Biochemist: A proline sits between two histidines in a loop at the binding site of our target, a YhcH/YjgK/YiaL family protein from Eubacteriales.

The target sequence is MIFSKLNGGDDLSAYPAAIQRALAYLRDTDIMSLELGRHELEGDDMFVNVMDMTTHPMEGSHPEVHKKYIDLMYWPEGGERIGVAPYLGTEPVFEARPENDISLLEDVANECMLVATPGCFGIFFPWDAHRPALMLGDAPATSRKVVVKISMALLAR

Our 76-residue minibinder starts as GLTPEQVATLTERERNVYESARELIAAIEQNAKDLEEAKKLGPKEARKALGRLYQPLNRYQEDVQGEYEKIMARFQ

Structural biologist: That is target Pro57, and the binder's third helix runs past it and across the neighbouring strands. Every structure and outcome here is computed, with nothing measured at the bench.

Biochemist: Take the starting binder as the current lead. Does mutating its Arg47 to Ala do anything to binding?

Structural biologist: Yes, it greatly weakens predicted binding. In the third helix, Arg47 lies against target Pro57 and forms a salt bridge with target Glu59. Alanine has neither the reach nor the charge, which may be why this mutant cannot be placed reliably.

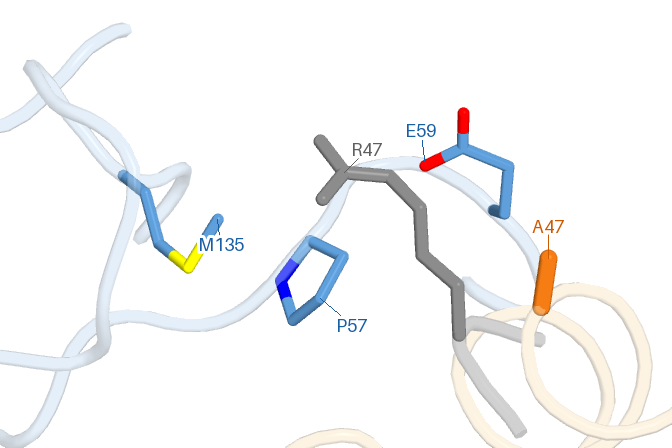
Arg47 to Ala, overlaid on the earlier pose near target Pro57 and Glu59, with the old side chain gray, the new one orange and target residues blue. The close-ups each come from a single predicted structure, whose polar contacts are dashed; the text goes by what most predictions agree on, which may be fewer bonds.

Biochemist: After Gln55 to Leu, does the binder hold on more or less avidly?

Structural biologist: Much less avidly, by prediction. Gln55 touches target Ser61 and hydrogen-bonds to the backbone of target His62. Leucine cannot make that bond and meets target Leu104 instead, while binder Lys48 and Arg52 lose the loop. The amide probably helps hold the helix there.

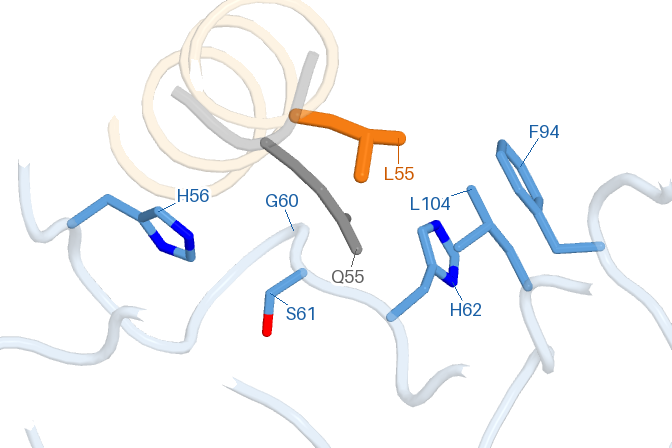
Gln55 to Leu beside target Ser61, His62 and Leu104.

Biochemist: Is Arg47 to Leu with Gln61 to Glu favourable or unfavourable?

Structural biologist: Very unfavourable in the model, with no dependable placement. Leucine gives up the salt bridge to target Glu59. Gln61 hydrogen-bonds to target Thr54 and the backbone of target Asp52, and glutamate lacks its donor group. Either mutation could be responsible.

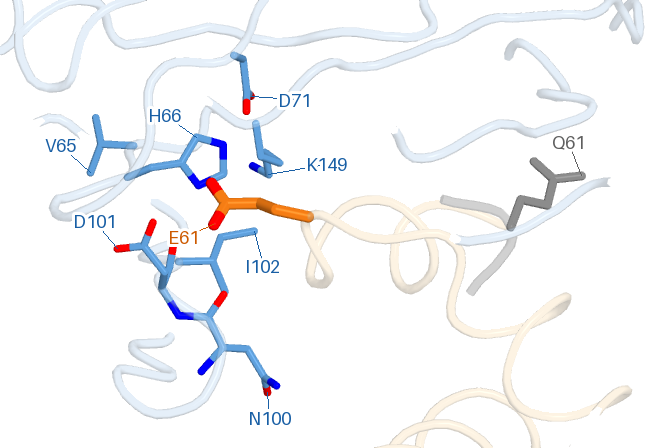
Gln61 to Glu, overlaid on the earlier pose, with target His66, Asp71 and Lys149.

Biochemist: Does Leu50 to Arg with Asn58 to Phe change anything?

Structural biologist: Yes, predicted binding falls sharply and the pose becomes uncertain. Leu50 makes a nonpolar contact with target Pro57, while Asn58 hydrogen-bonds to target His56 and the backbone of target Thr54. Charge at the former and a bulky ring at the latter are both plausible mismatches.

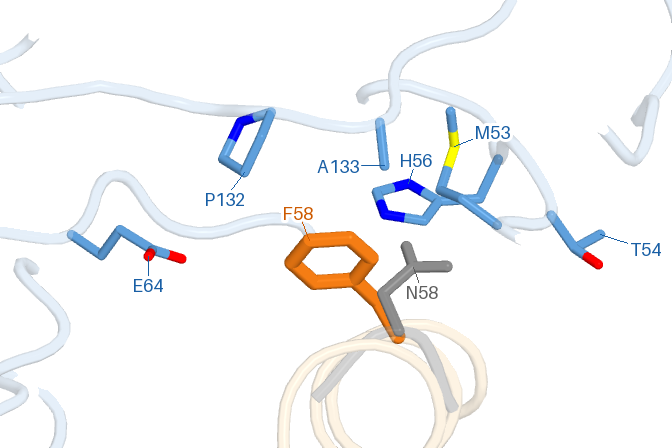
Asn58 to Phe near target Met53, Thr54 and His56.

Biochemist: Is binding tighter or looser after Arg13 to Trp and Arg52 to Gln?

Structural biologist: Far looser, the prediction suggests, with no trustworthy arrangement. Arg13, in the second helix, pairs with target Asp44, though it also lies near the like-charged target Arg38. Arg52 rests against target Gly60. Tryptophan forfeits the salt bridge and glutamine shortens the reach, but their effects cannot be separated.

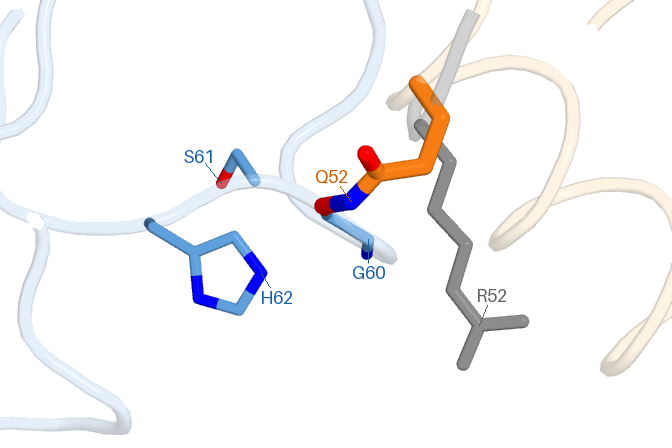
Arg52 to Gln beside target Gly60, Ser61 and His62.

Biochemist: Tell me whether Asn58 to Met alone is favourable.

Structural biologist: It is predicted to be unfavourable. The hydrogen bonds to target Thr54 and His56 give way to glancing contacts around target His56 and Ala133, and binder Glu62 loses target Val147. This position seems to prefer a compact polar group.

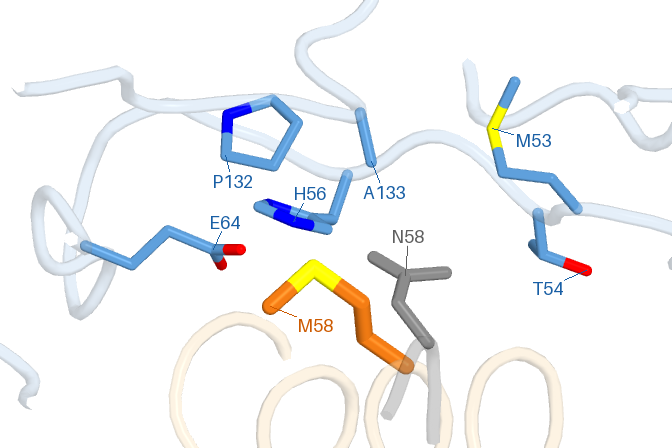
Asn58 to Met among target Thr54, His56 and Ala133.

Biochemist: Does Ser20 to Arg with Arg47 to Ala affect binding?

Structural biologist: Yes, it weakens it in the model. Ser20, in the second helix, only brushes target Asn100, whereas arginine brings positive charge near target Arg97. Ala47 touches target Glu59 without a salt bridge. Binder Arg59 gains one with target Glu64, perhaps explaining why the loss is milder than with Ala47 alone.

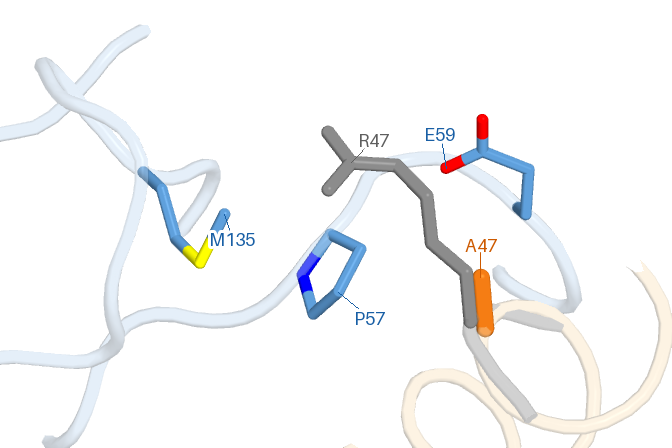
Arg47 to Ala near target Pro57, Glu59 and Met135.

Biochemist: After Leu50 to Pro, is binding more or less avid?

Structural biologist: Much less avid, as computed, and the binder finds no convincing position. Proline removes the leucine that covers target Pro57. It also lacks the backbone NH a helix needs, so it may distort the main binding helix.

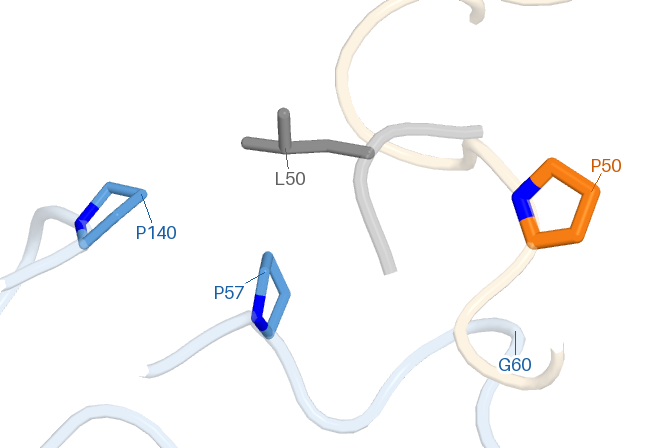
Leu50 to Pro, overlaid on the earlier pose, with target Pro57, Gly60 and Pro140.

Biochemist: How would you rate Leu50 to Phe with Leu57 to Asn?

Structural biologist: Strongly unfavourable for predicted binding. Phe50 keeps target Pro57 and reaches target Pro140, but binder Tyr54 loses that same proline. Leu57 grazes target Thr54, while Asn57 has no lasting partner. The salt bridges from binder Arg13 and Glu23 also disappear, so the pair may shift how the helices sit.

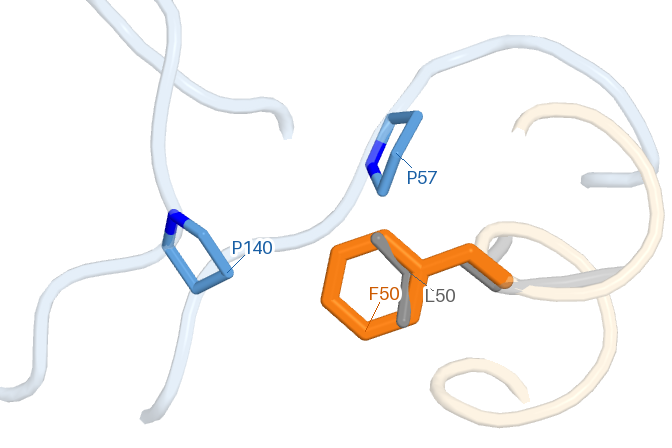
Leu50 to Phe beside target Pro57 and Pro140.

Biochemist: Does Ser20 to Gln with Glu62 to Tyr make any difference?

Structural biologist: Yes, modelled binding weakens. Position 20 still just skims target Asn100. Glu62 lies on the strands against target Met51 and Val147, close to the like-charged target Asp71. Tyrosine keeps that packing, adds target Met53, and hydrogen-bonds to target Asp71 and Lys149. However, binder Gln55 loses its packing against the loop, so the local gain may cost fit elsewhere.

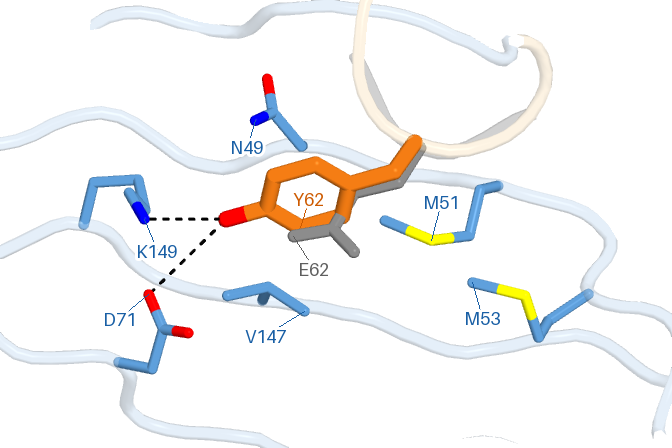
Glu62 to Tyr among target Met51, Asp71, Val147 and Lys149.

Biochemist: With Leu53 to Tyr and Gly66 to Ser, does it bind more or less avidly?

Structural biologist: More avidly, the model indicates, and this mutant becomes the current lead. Neither residue at position 53 consistently touches the target. Gly66 only skirts target Leu36 and Gly37, whereas serine hydrogen-bonds to the backbone of target Arg38. Binder Glu62 gains target Asn49 and binder Asn58 gains target Met51, although binder Gln61 loses its backbone bonds. Serine offers the more visible explanation, but neither mutation is tested alone.

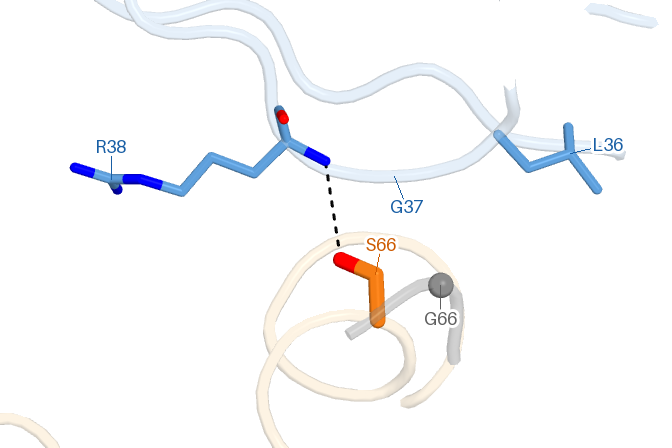
Gly66 to Ser beside target Leu36, Gly37 and Arg38.

Biochemist: On that background, is Arg47 to Leu with Glu62 to Leu favourable?

Structural biologist: It is highly unfavourable by prediction, and the docking is unresolved. Leucine at 62 might suit target Met51 and Val147, but it replaces a polar side chain beside target Asn49. Leucine at 47 again removes the bridge to target Glu59, which could be enough on its own.

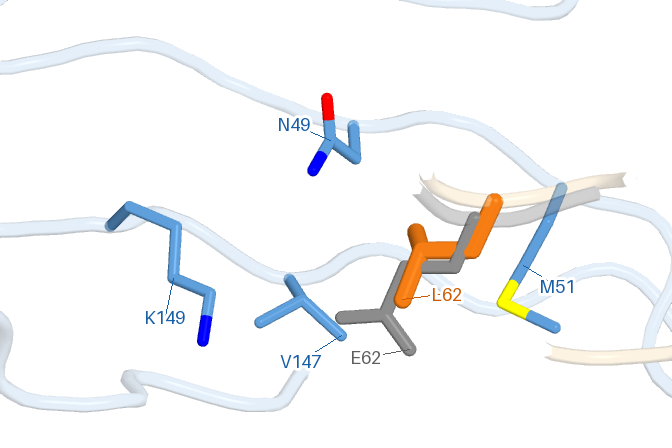
Glu62 to Leu near target Asn49, Met51 and Val147.

Biochemist: Does Gly51 to Ala do anything at all?

Structural biologist: Yes, it strengthens predicted binding, and joins Tyr53 and Ser66 in the current lead. Glycine makes only faint contact with the target loop, while alanine nestles against target Gly60 and Ser61, though binder Arg52 loses target Gly60. The methyl probably fills a small gap, and alanine also favours a helix more than glycine does.

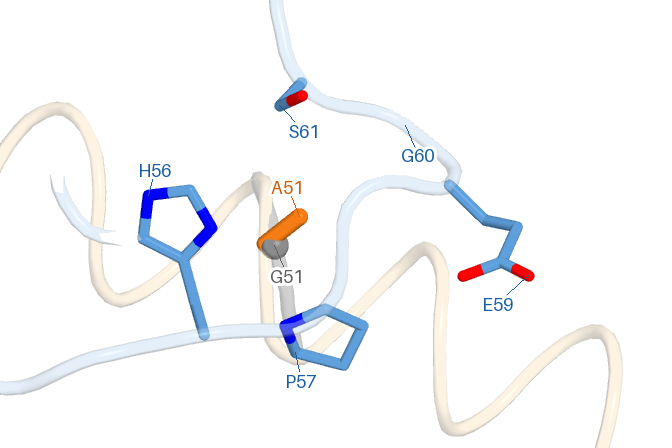
Gly51 to Ala beside target His56, Gly60 and Ser61.

Biochemist: After Ala51 to Lys and Asp63 to Pro, is the grip stronger or weaker?

Structural biologist: Far weaker, as modelled, with no credible pose. Lysine may be too long for the space alanine fills by target Gly60 and Ser61. Asp63 has only marginal contact with target Asn49 and Lys149, but proline there could kink the third helix. Either might explain it.

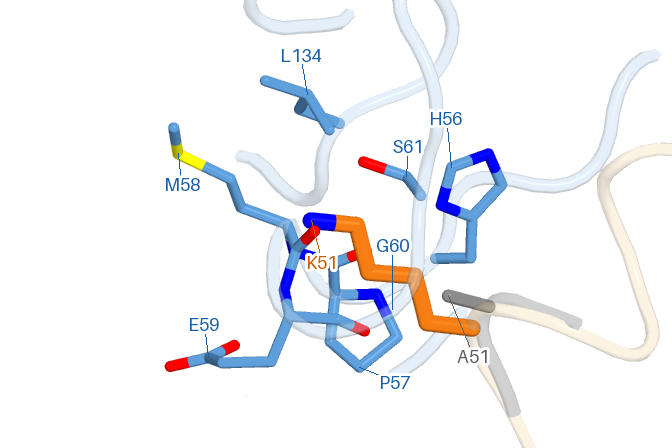
Ala51 to Lys, overlaid on the earlier pose, among target His56, Glu59, Gly60 and Ser61.

Biochemist: Say whether Glu62 to Asn with Ser66 to Pro helps or hurts.

Structural biologist: It hurts predicted binding badly. The shorter Asn62 keeps target Met51 but loses target Val147 and Asn49, including the hydrogen bond from its own backbone to the latter. Pro66 scarcely reaches target Gly37 and has no bond to target Arg38. That end of the helix appears to loosen.

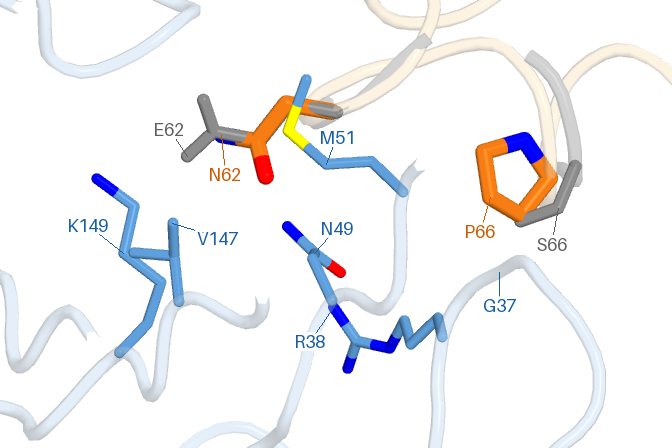
Glu62 to Asn and Ser66 to Pro, with target Gly37, Arg38, Asn49, Met51 and Val147.

Biochemist: Does Ser66 to Pro matter by itself?

Structural biologist: Yes, it weakens computed binding, though less than the pair does. Proline still rests against target Gly37, but the hydrogen bond to target Arg38 goes, as does binder Glu67's contact with that arginine. This supports a role for serine and suggests that Asn62 adds a penalty of its own.

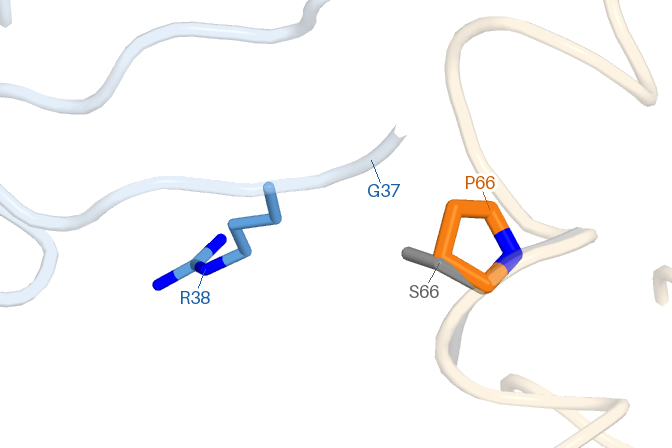
Ser66 to Pro beside target Gly37 and Arg38.

Biochemist: After Tyr54 to Glu and Arg59 to Met, is binding more or less avid?

Structural biologist: Much less avid, the prediction says. Tyr54 spans target Thr54, His56 and Pro140, and glutamate no longer reaches the proline. Met59 settles against target Ile102, which Arg59 only brushes, and binder Leu24 gains target Arg97. Swapping the ring for a charge may outweigh those gains, though the methionine could contribute to the loss.

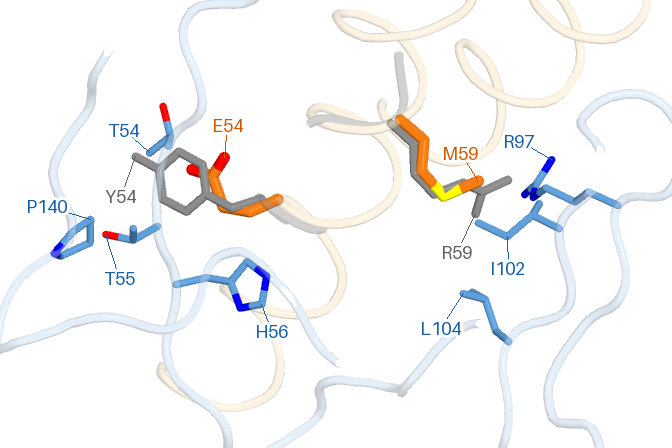
Tyr54 to Glu and Arg59 to Met, with target Thr54, His56, Ile102 and Pro140.

Biochemist: Which design comes out best overall?

Structural biologist: The one carrying Gly51 to Ala, Leu53 to Tyr and Gly66 to Ser. It is predicted to bind far better than the start, with a confidently modelled interface.

Its sequence is GLTPEQVATLTERERNVYESARELIAAIEQNAKDLEEAKKLGPKEARKALARYYQPLNRYQEDVQSEYEKIMARFQ

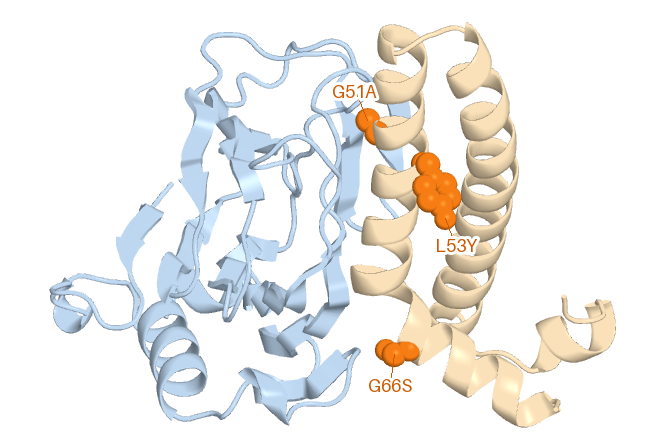
The final complex, with the target pale blue, the binder pale orange and the side chains changed from the start as orange spheres.

Biochemist: So what does this target want from a binder?

Structural biologist: The predictions favour a helix anchored at both the target's loop and its strands. At the loop, they favour a long positive side chain at binder position 47 for target Glu59, leucine at 50 against target Pro57, and a small alanine at 51 by target Gly60 and Ser61. The amides of binder Gln55 and Asn58 supply hydrogen bonds to the target backbone.

Along the strands, they favour glutamate at binder position 62, over target Asn49, Met51 and Val147, and serine at 66 for the backbone of target Arg38. Binder Tyr54 against target Pro140 and the salt bridge from binder Arg13 to target Asp44 also look worth keeping, although they change only in double mutants. Binder Glu23 pairs with target Arg97 but is untested, and binder Tyr53 is carried along without a demonstrated role.

The predictions argue against prolines in the binding helix, removing the charge at 47, and replacing those amides with hydrophobic groups. Larger side chains deserve caution too, since their new contacts can coincide with losses elsewhere along the interface.